# Fitting a helical minibinder to YbaQ

The binder covers a mostly helical surface of YbaQ, a putative bacterial helix-turn-helix transcriptional regulator. The surface combines a patch of nonpolar side chains with polar and charged neighbours.

Target sequence: MTTIKWPHPGEVLLEDFLKPMAISQYRLAHEIGVVPRRINEIVKGQRAITADTALRLGIFFGTGAESWMNLQSDYELRQAKLKITKILSSIRTFDQIIA

Starting binder, 83 residues: SSKQLKANLLAKLRLALRSAYALYYMNGGKQDAGLDKIFEDFKKELSEKSSNFTDEELKDILKRGKEMLEEFKELVEEYKKSQ

A model of the two together, with the target as the first chain:
């Protein structure tokens, strides 16, 4: 059936917060004190949600920062795994080395 | 507006659920079709009512979401112990 898609955190910001709450990217940027380009790049998946941004979003939306950071960290791990799978398969664990 | 406040509450619930899922997988959890189905069914319910929840419906959804988060938190802790 349906599997969970793991979107970039910017897609969550756009689709789950901005659109349903009728808040423009420009208005969000203004309210949290960042340039609009930062928000635009985040929602397009071109810029990571940094701790600085997560704190600002956490206050404005009342979510706290941690949830944004968890989404960003998970996304980065998934993307990195896809990119370096062959390298990762060649790394032995410490236990394997000393056995 | 009341509509925007309801949208924000639902958005926060969705984010909390997504964050709980992220923590599960980052702590070594495996993709699980059963958990995926539960999460997707709840998200579908939220989407179908996103702008038109009555106060009673909103209260019920928030309560159920909170219970789901607690169960998921327990699952994560049990998974960590099995390592």

The binder's first helix supplies most of the interface. It lies across target Phe17, Met21, Trp68 and Leu71 and reaches the target's acidic Asp16 and Asp74. All structures and binding effects here are computed predictions, not laboratory measurements. Each mutant carries swaps in the binder and is compared with the incumbent, the best design so far.

## Mutant 1

Arginine in place of Ala7, threonine in place of Leu15, asparagine in place of Ser19 and leucine in place of Ala22 are together predicted to be very harmful. The mutant cannot be placed reliably on the target. Leu15 normally nestles among target Phe17, Thr63, Ser67, Trp68 and Leu71, so a smaller, polar threonine is one plausible cause.

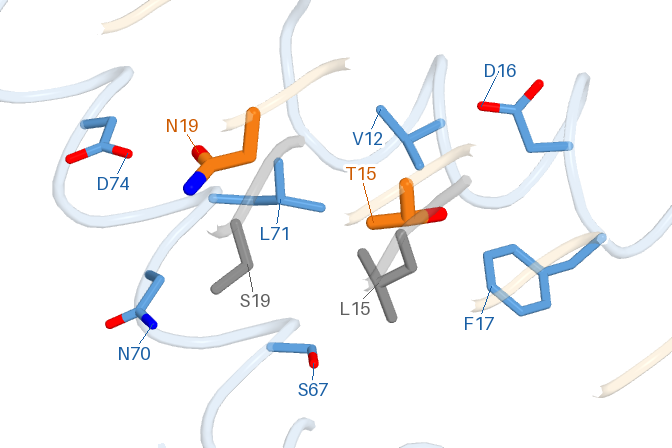
Thr15 for Leu15 and Asn19 for Ser19 near target Phe17, Ser67 and Asn70, with old side chains gray, new ones orange and target residues blue. Only one of the repeated predictions is pictured each time, with dashes for its possible hydrogen bonds; the text counts only contacts that most of the models share.

## Mutant 2

Histidine in place of Tyr25 is predicted to be harmless, with no real gain. Tyrosine grazes target Asp74 and Arg78, and histidine only Arg78, so there seems little to lose. The starting design stays.

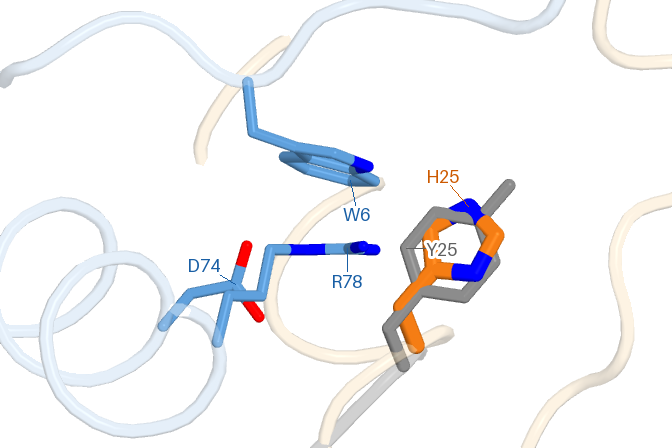
His25 for Tyr25, with target Trp6, Asp74 and Arg78.

## Mutant 3

Isoleucine in place of Gln4 is predicted to be neutral and is not kept. Its nonpolar side chain gives up the hydrogen bond to the backbone of target Met21, and binder Ala7 and Arg14 lose some packing. That bond appears dispensable.

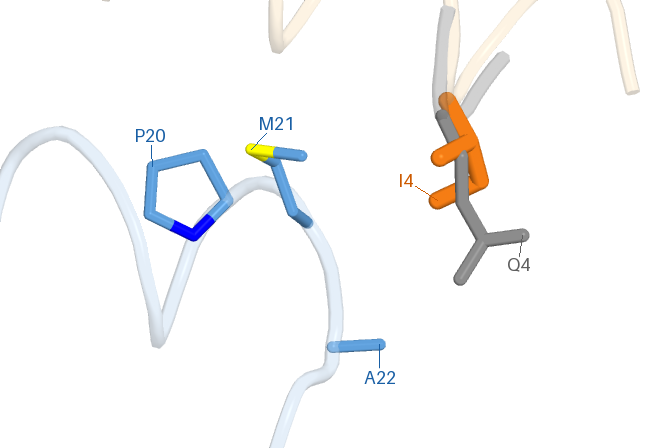
Binder Ile4 for Gln4, beside target Pro20, Met21 and Ala22.

## Mutant 4

With tyrosine in place of Arg14, the predicted effect is very harmful. Arginine forms a salt bridge with target Asp16, whereas the mutant finds no dependable binding position. Either the lost charge or the bulky ring could be responsible.

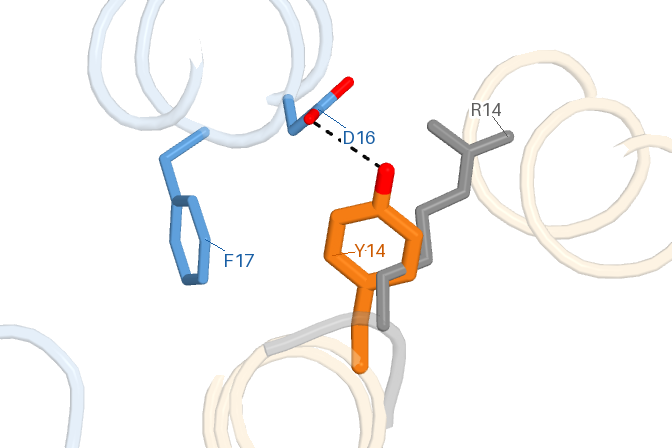
Tyr14 for Arg14, near target Asp16 and Phe17.

## Mutant 5

Leucine in place of Ala7 is predicted to be very harmful. Alanine fits against target Pro20 and Met21, which the larger leucine only brushes. A methyl group probably lets the helix approach more closely.

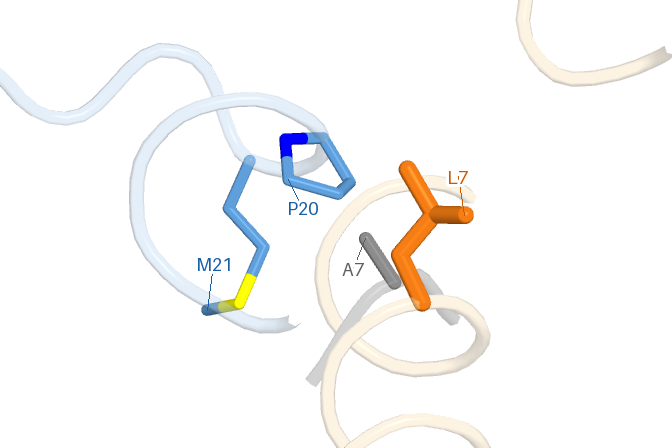
Leu7 for Ala7, facing target Pro20 and Met21.

## Mutant 6

This mutant has phenylalanine in place of Gln4, proline in place of Arg14, glutamate in place of Ala16 and arginine in place of Ala22. The set is predicted to be severely harmful. Phe4 rests on target Met21 and Arg22 gains a salt bridge to target Asp74, but binder positions 14 and 18 both lose theirs to target Asp16. Proline may also distort the helix.

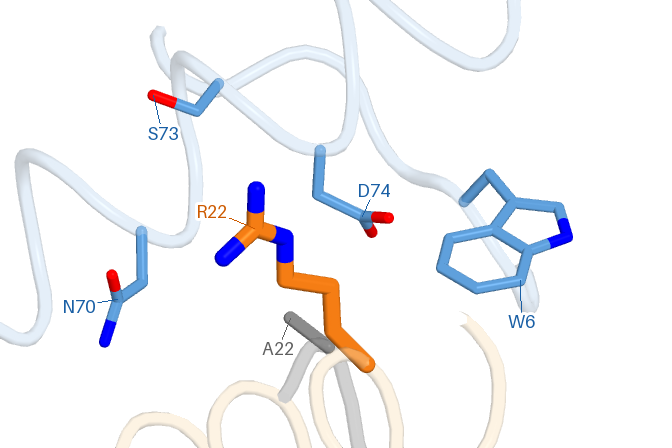
Arg22 for binder Ala22, with target Trp6, Asn70 and Asp74.

## Mutant 7

Lysine in place of Ala11, isoleucine in place of Arg18, leucine in place of Tyr21 and asparagine in place of Glu40 are predicted to be very harmful. No credible complex emerges. Lysine may crowd target Phe17, where alanine sat, and isoleucine cannot reproduce Arg18's salt bridge to target Asp16, but the effects cannot be separated.

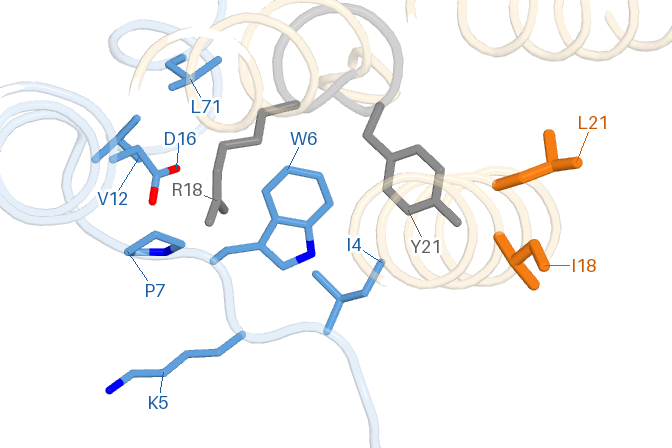
Ile18 for Arg18 and Leu21 for Tyr21, overlaid on the earlier design's pose near target Trp6, Val12 and Asp16.

## Mutant 8

Asparagine in place of Leu23, histidine in place of Tyr25, aspartate in place of Ser47 and valine in place of Leu69 are predicted to be helpful. His25 now hydrogen-bonds to target Arg78, although Asn23 only skims target Asn70, where leucine packed, and Arg14 loses its salt bridge in this model. Binder positions 47 and 69, in the second and third helices, make no lasting target contact. Histidine alone was neutral, so it cannot take sole credit. All four swaps pass into the new incumbent.

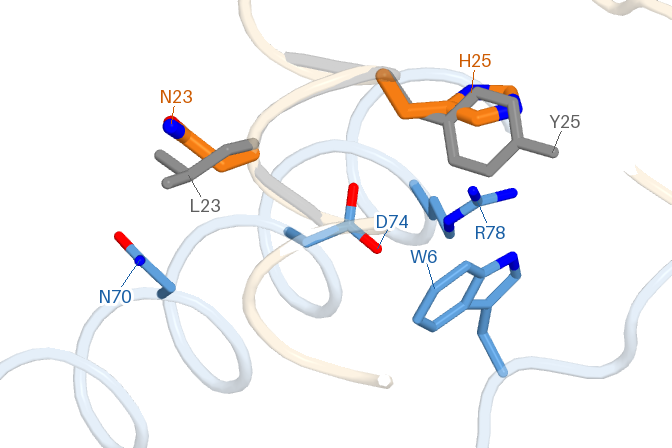
His25 for Tyr25 and Asn23 for Leu23, with target Asn70, Asp74 and Arg78.

## Mutant 9

Lysine in place of Glu74 is predicted to be harmless. Neither side chain engages the target from this third-helix position, which may explain why reversing the charge matters so little. The incumbent stands.

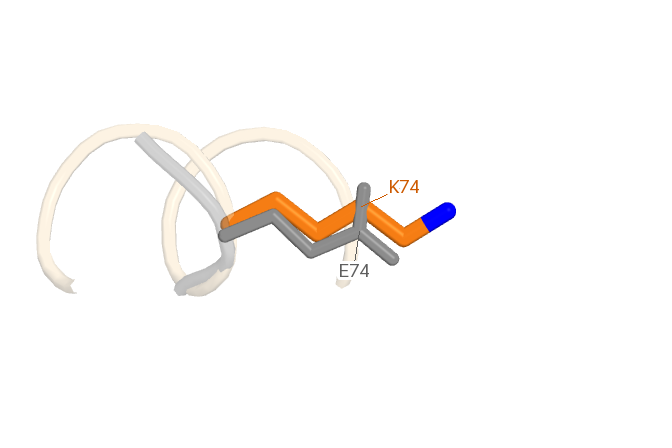
Lys74 for Glu74, with no target residue near enough to draw.

## Mutant 10

For proline in place of Glu40, the prediction is neutral. This second-helix position loses contact with target Ile4, as do binder Tyr21 and Asp36, suggesting that this edge contributes little. The swap is not retained.

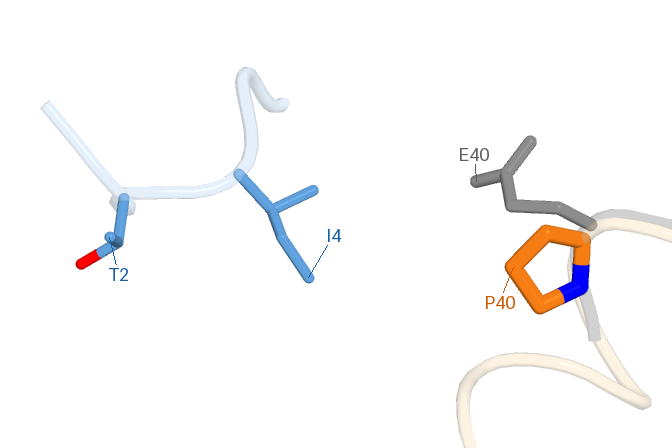
Pro40 for Glu40, near target Thr2 and Ile4.

## Mutant 11

Tyrosine in place of Asn8 is predicted to be helpful. Like asparagine, it lies against target Met21 and hydrogen-bonds to the backbone of target Phe61, but it also packs against Phe61. The added nonpolar contact seems to outweigh those lost elsewhere with target Gly62 and Ile4. This mutant becomes the incumbent.

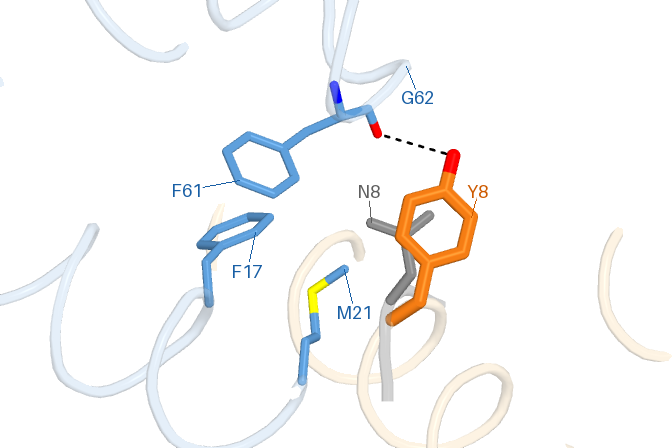
Tyr8 for Asn8, with target Met21, Phe61 and Gly62.

## Mutant 12

Arginine in place of Lys12, valine in place of Arg14, alanine in place of Ser19 and isoleucine in place of Met26 are jointly predicted to be harmful. Arg12 gains a hydrogen bond to the backbone of target Gly62. However, Val14 lacks the salt bridge to target Asp16, which is present again in the incumbent. Ala19 also loses the hydrogen bond to target Asn70, and Ile26 misses target Ser73 and Leu77. The losses probably outweigh the gain.

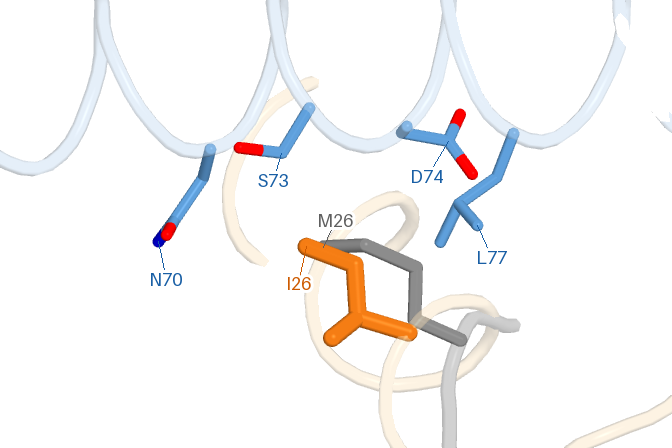
Ile26 for Met26, beside target Asn70, Ser73, Asp74 and Leu77.

## Mutant 13

Here the swaps are alanine in place of Lys12, aspartate in place of Arg18, glutamate in place of Ser19 and asparagine in place of Tyr21. They are predicted to be very harmful, leaving the binder's placement uncertain. Asp18 may repel target Asp16, arginine's former partner, while shortening Lys12 and Tyr21 could cost their respective contacts with target Thr63 and Trp6.

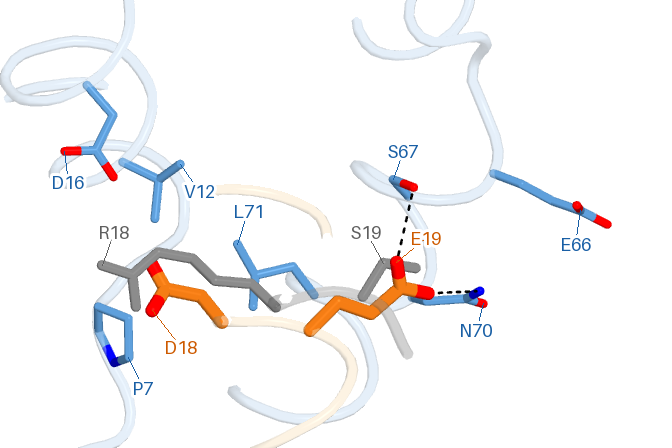
Glu19 for Ser19 and Asp18 for Arg18, near target Asp16, Glu66 and Asn70.

## Mutant 14

Tryptophan in place of Gln4, valine in place of Tyr8, serine in place of Asn23 and glutamate in place of Leu75 are predicted to be harmful. Ser23 gains a hydrogen bond to target Asn70, but Trp4 leaves target Met21, Val8 misses target Phe61, and Glu75 loses leucine's contact with target Lys5. Any of these losses could contribute.

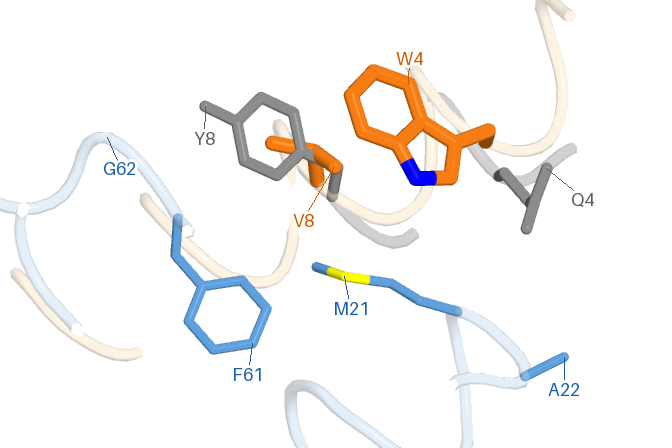
Val8 for Tyr8 and Trp4 for Gln4, with target Met21 and Phe61.

## Mutant 15

Methionine in place of Tyr8 is predicted to be harmful. It keeps contact with target Met21 but neither packs against nor hydrogen-bonds to target Phe61. New contacts elsewhere, with target Gly62 and Trp6, do not compensate. Nonpolar bulk alone seems insufficient here.

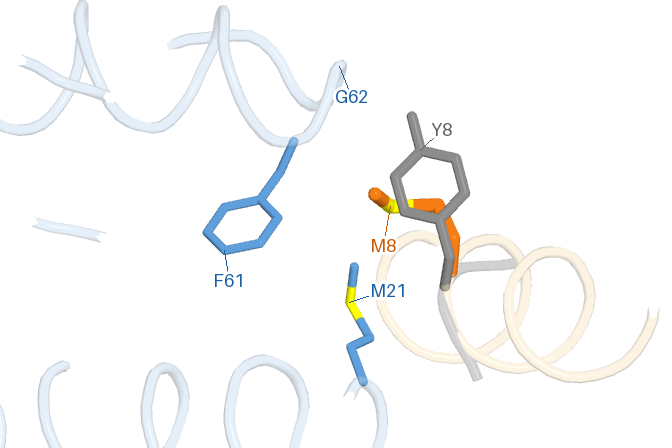
Met8 for Tyr8, near target Met21, Phe61 and Gly62.

## Mutant 16

With isoleucine in place of Lys12, the predicted effect is harmful. Lysine lies against target Thr63, whereas isoleucine only grazes target Phe17, Phe61 and Thr63. Farther along the helix, His25 loses its hydrogen bond to target Arg78, so the branched side chain may alter how the helix sits.

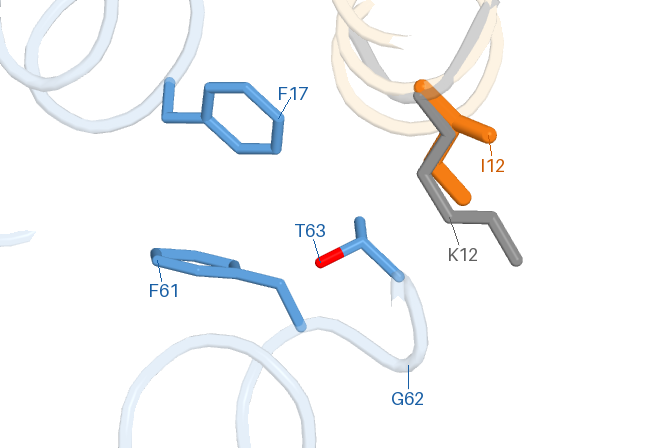
Ile12 for Lys12, with target Phe17, Phe61 and Thr63.

## Mutant 17

Proline in place of Ala7, leucine in place of Ala11, alanine in place of Leu15 and serine in place of His25 are predicted to be very harmful. No reliable arrangement is found. Proline may disturb the helix, Leu11 may crowd target Phe17, Ala15 may leave a cavity, and Ser25 may fall short of histidine's partners, target Asp74 and Arg78.

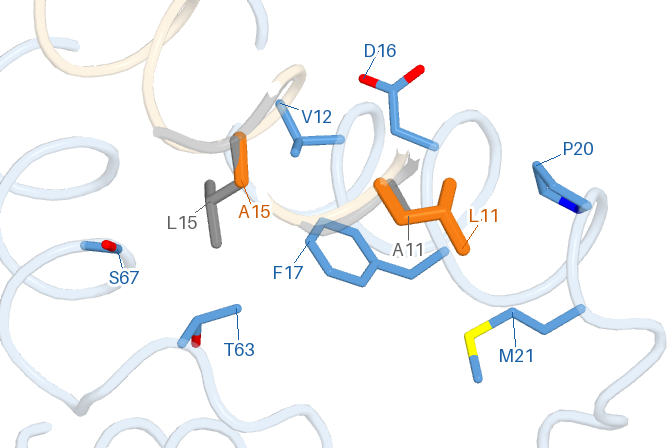
Ala15 for Leu15 and Leu11 for Ala11, near target Phe17, Thr63 and Ser67.

## The resulting design

Mutant 11 is the best overall and is predicted to be far better than the start. It carries Tyr8, Asn23, His25, Asp47 and Val69.

Final sequence: SSKQLKAYLLAKLRLALRSAYANYHMNGGKQDAGLDKIFEDFKKELDEKSSNFTDEELKDILKRGKEMVEEFKELVEEYKKSQ

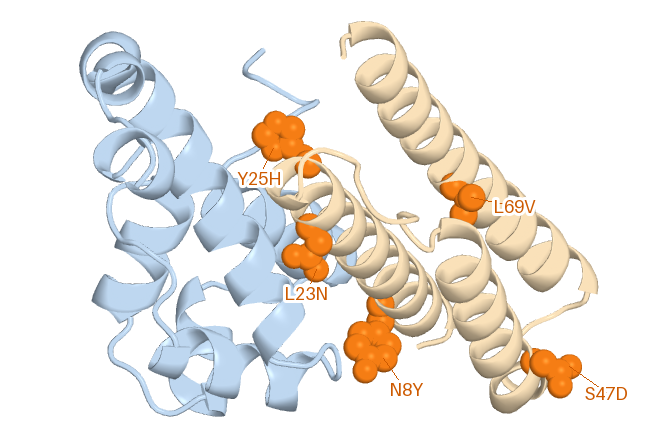
The whole final complex, with the target pale blue, the binder pale orange and side chains that differ from the start as orange spheres.

## What YbaQ wants from a binder

The predictions favor a helix with small residues at positions 7 and 11, against target Pro20, Met21 and Phe17, and leucine at 15 in the nonpolar centre. Arginines at 14 and 18 pair with target Asp16. Single swaps support the preferences at 7 and 14, while those at 11, 15 and 18 are inferred from contacts and combined swaps.

At binder position 8, the predictions favor tyrosine, which offers target Phe61 both packing and a hydrogen bond. At 12, they prefer flexible lysine to isoleucine. With less direct support, polar Ser19, hydrogen-bonding His25 and long Met26 suit the target helix bearing Asn70, Asp74 and Arg78.

The models argue against bulk at position 7, proline in the binding helix, a smaller residue at 15, and loss of positive charge opposite target Asp16.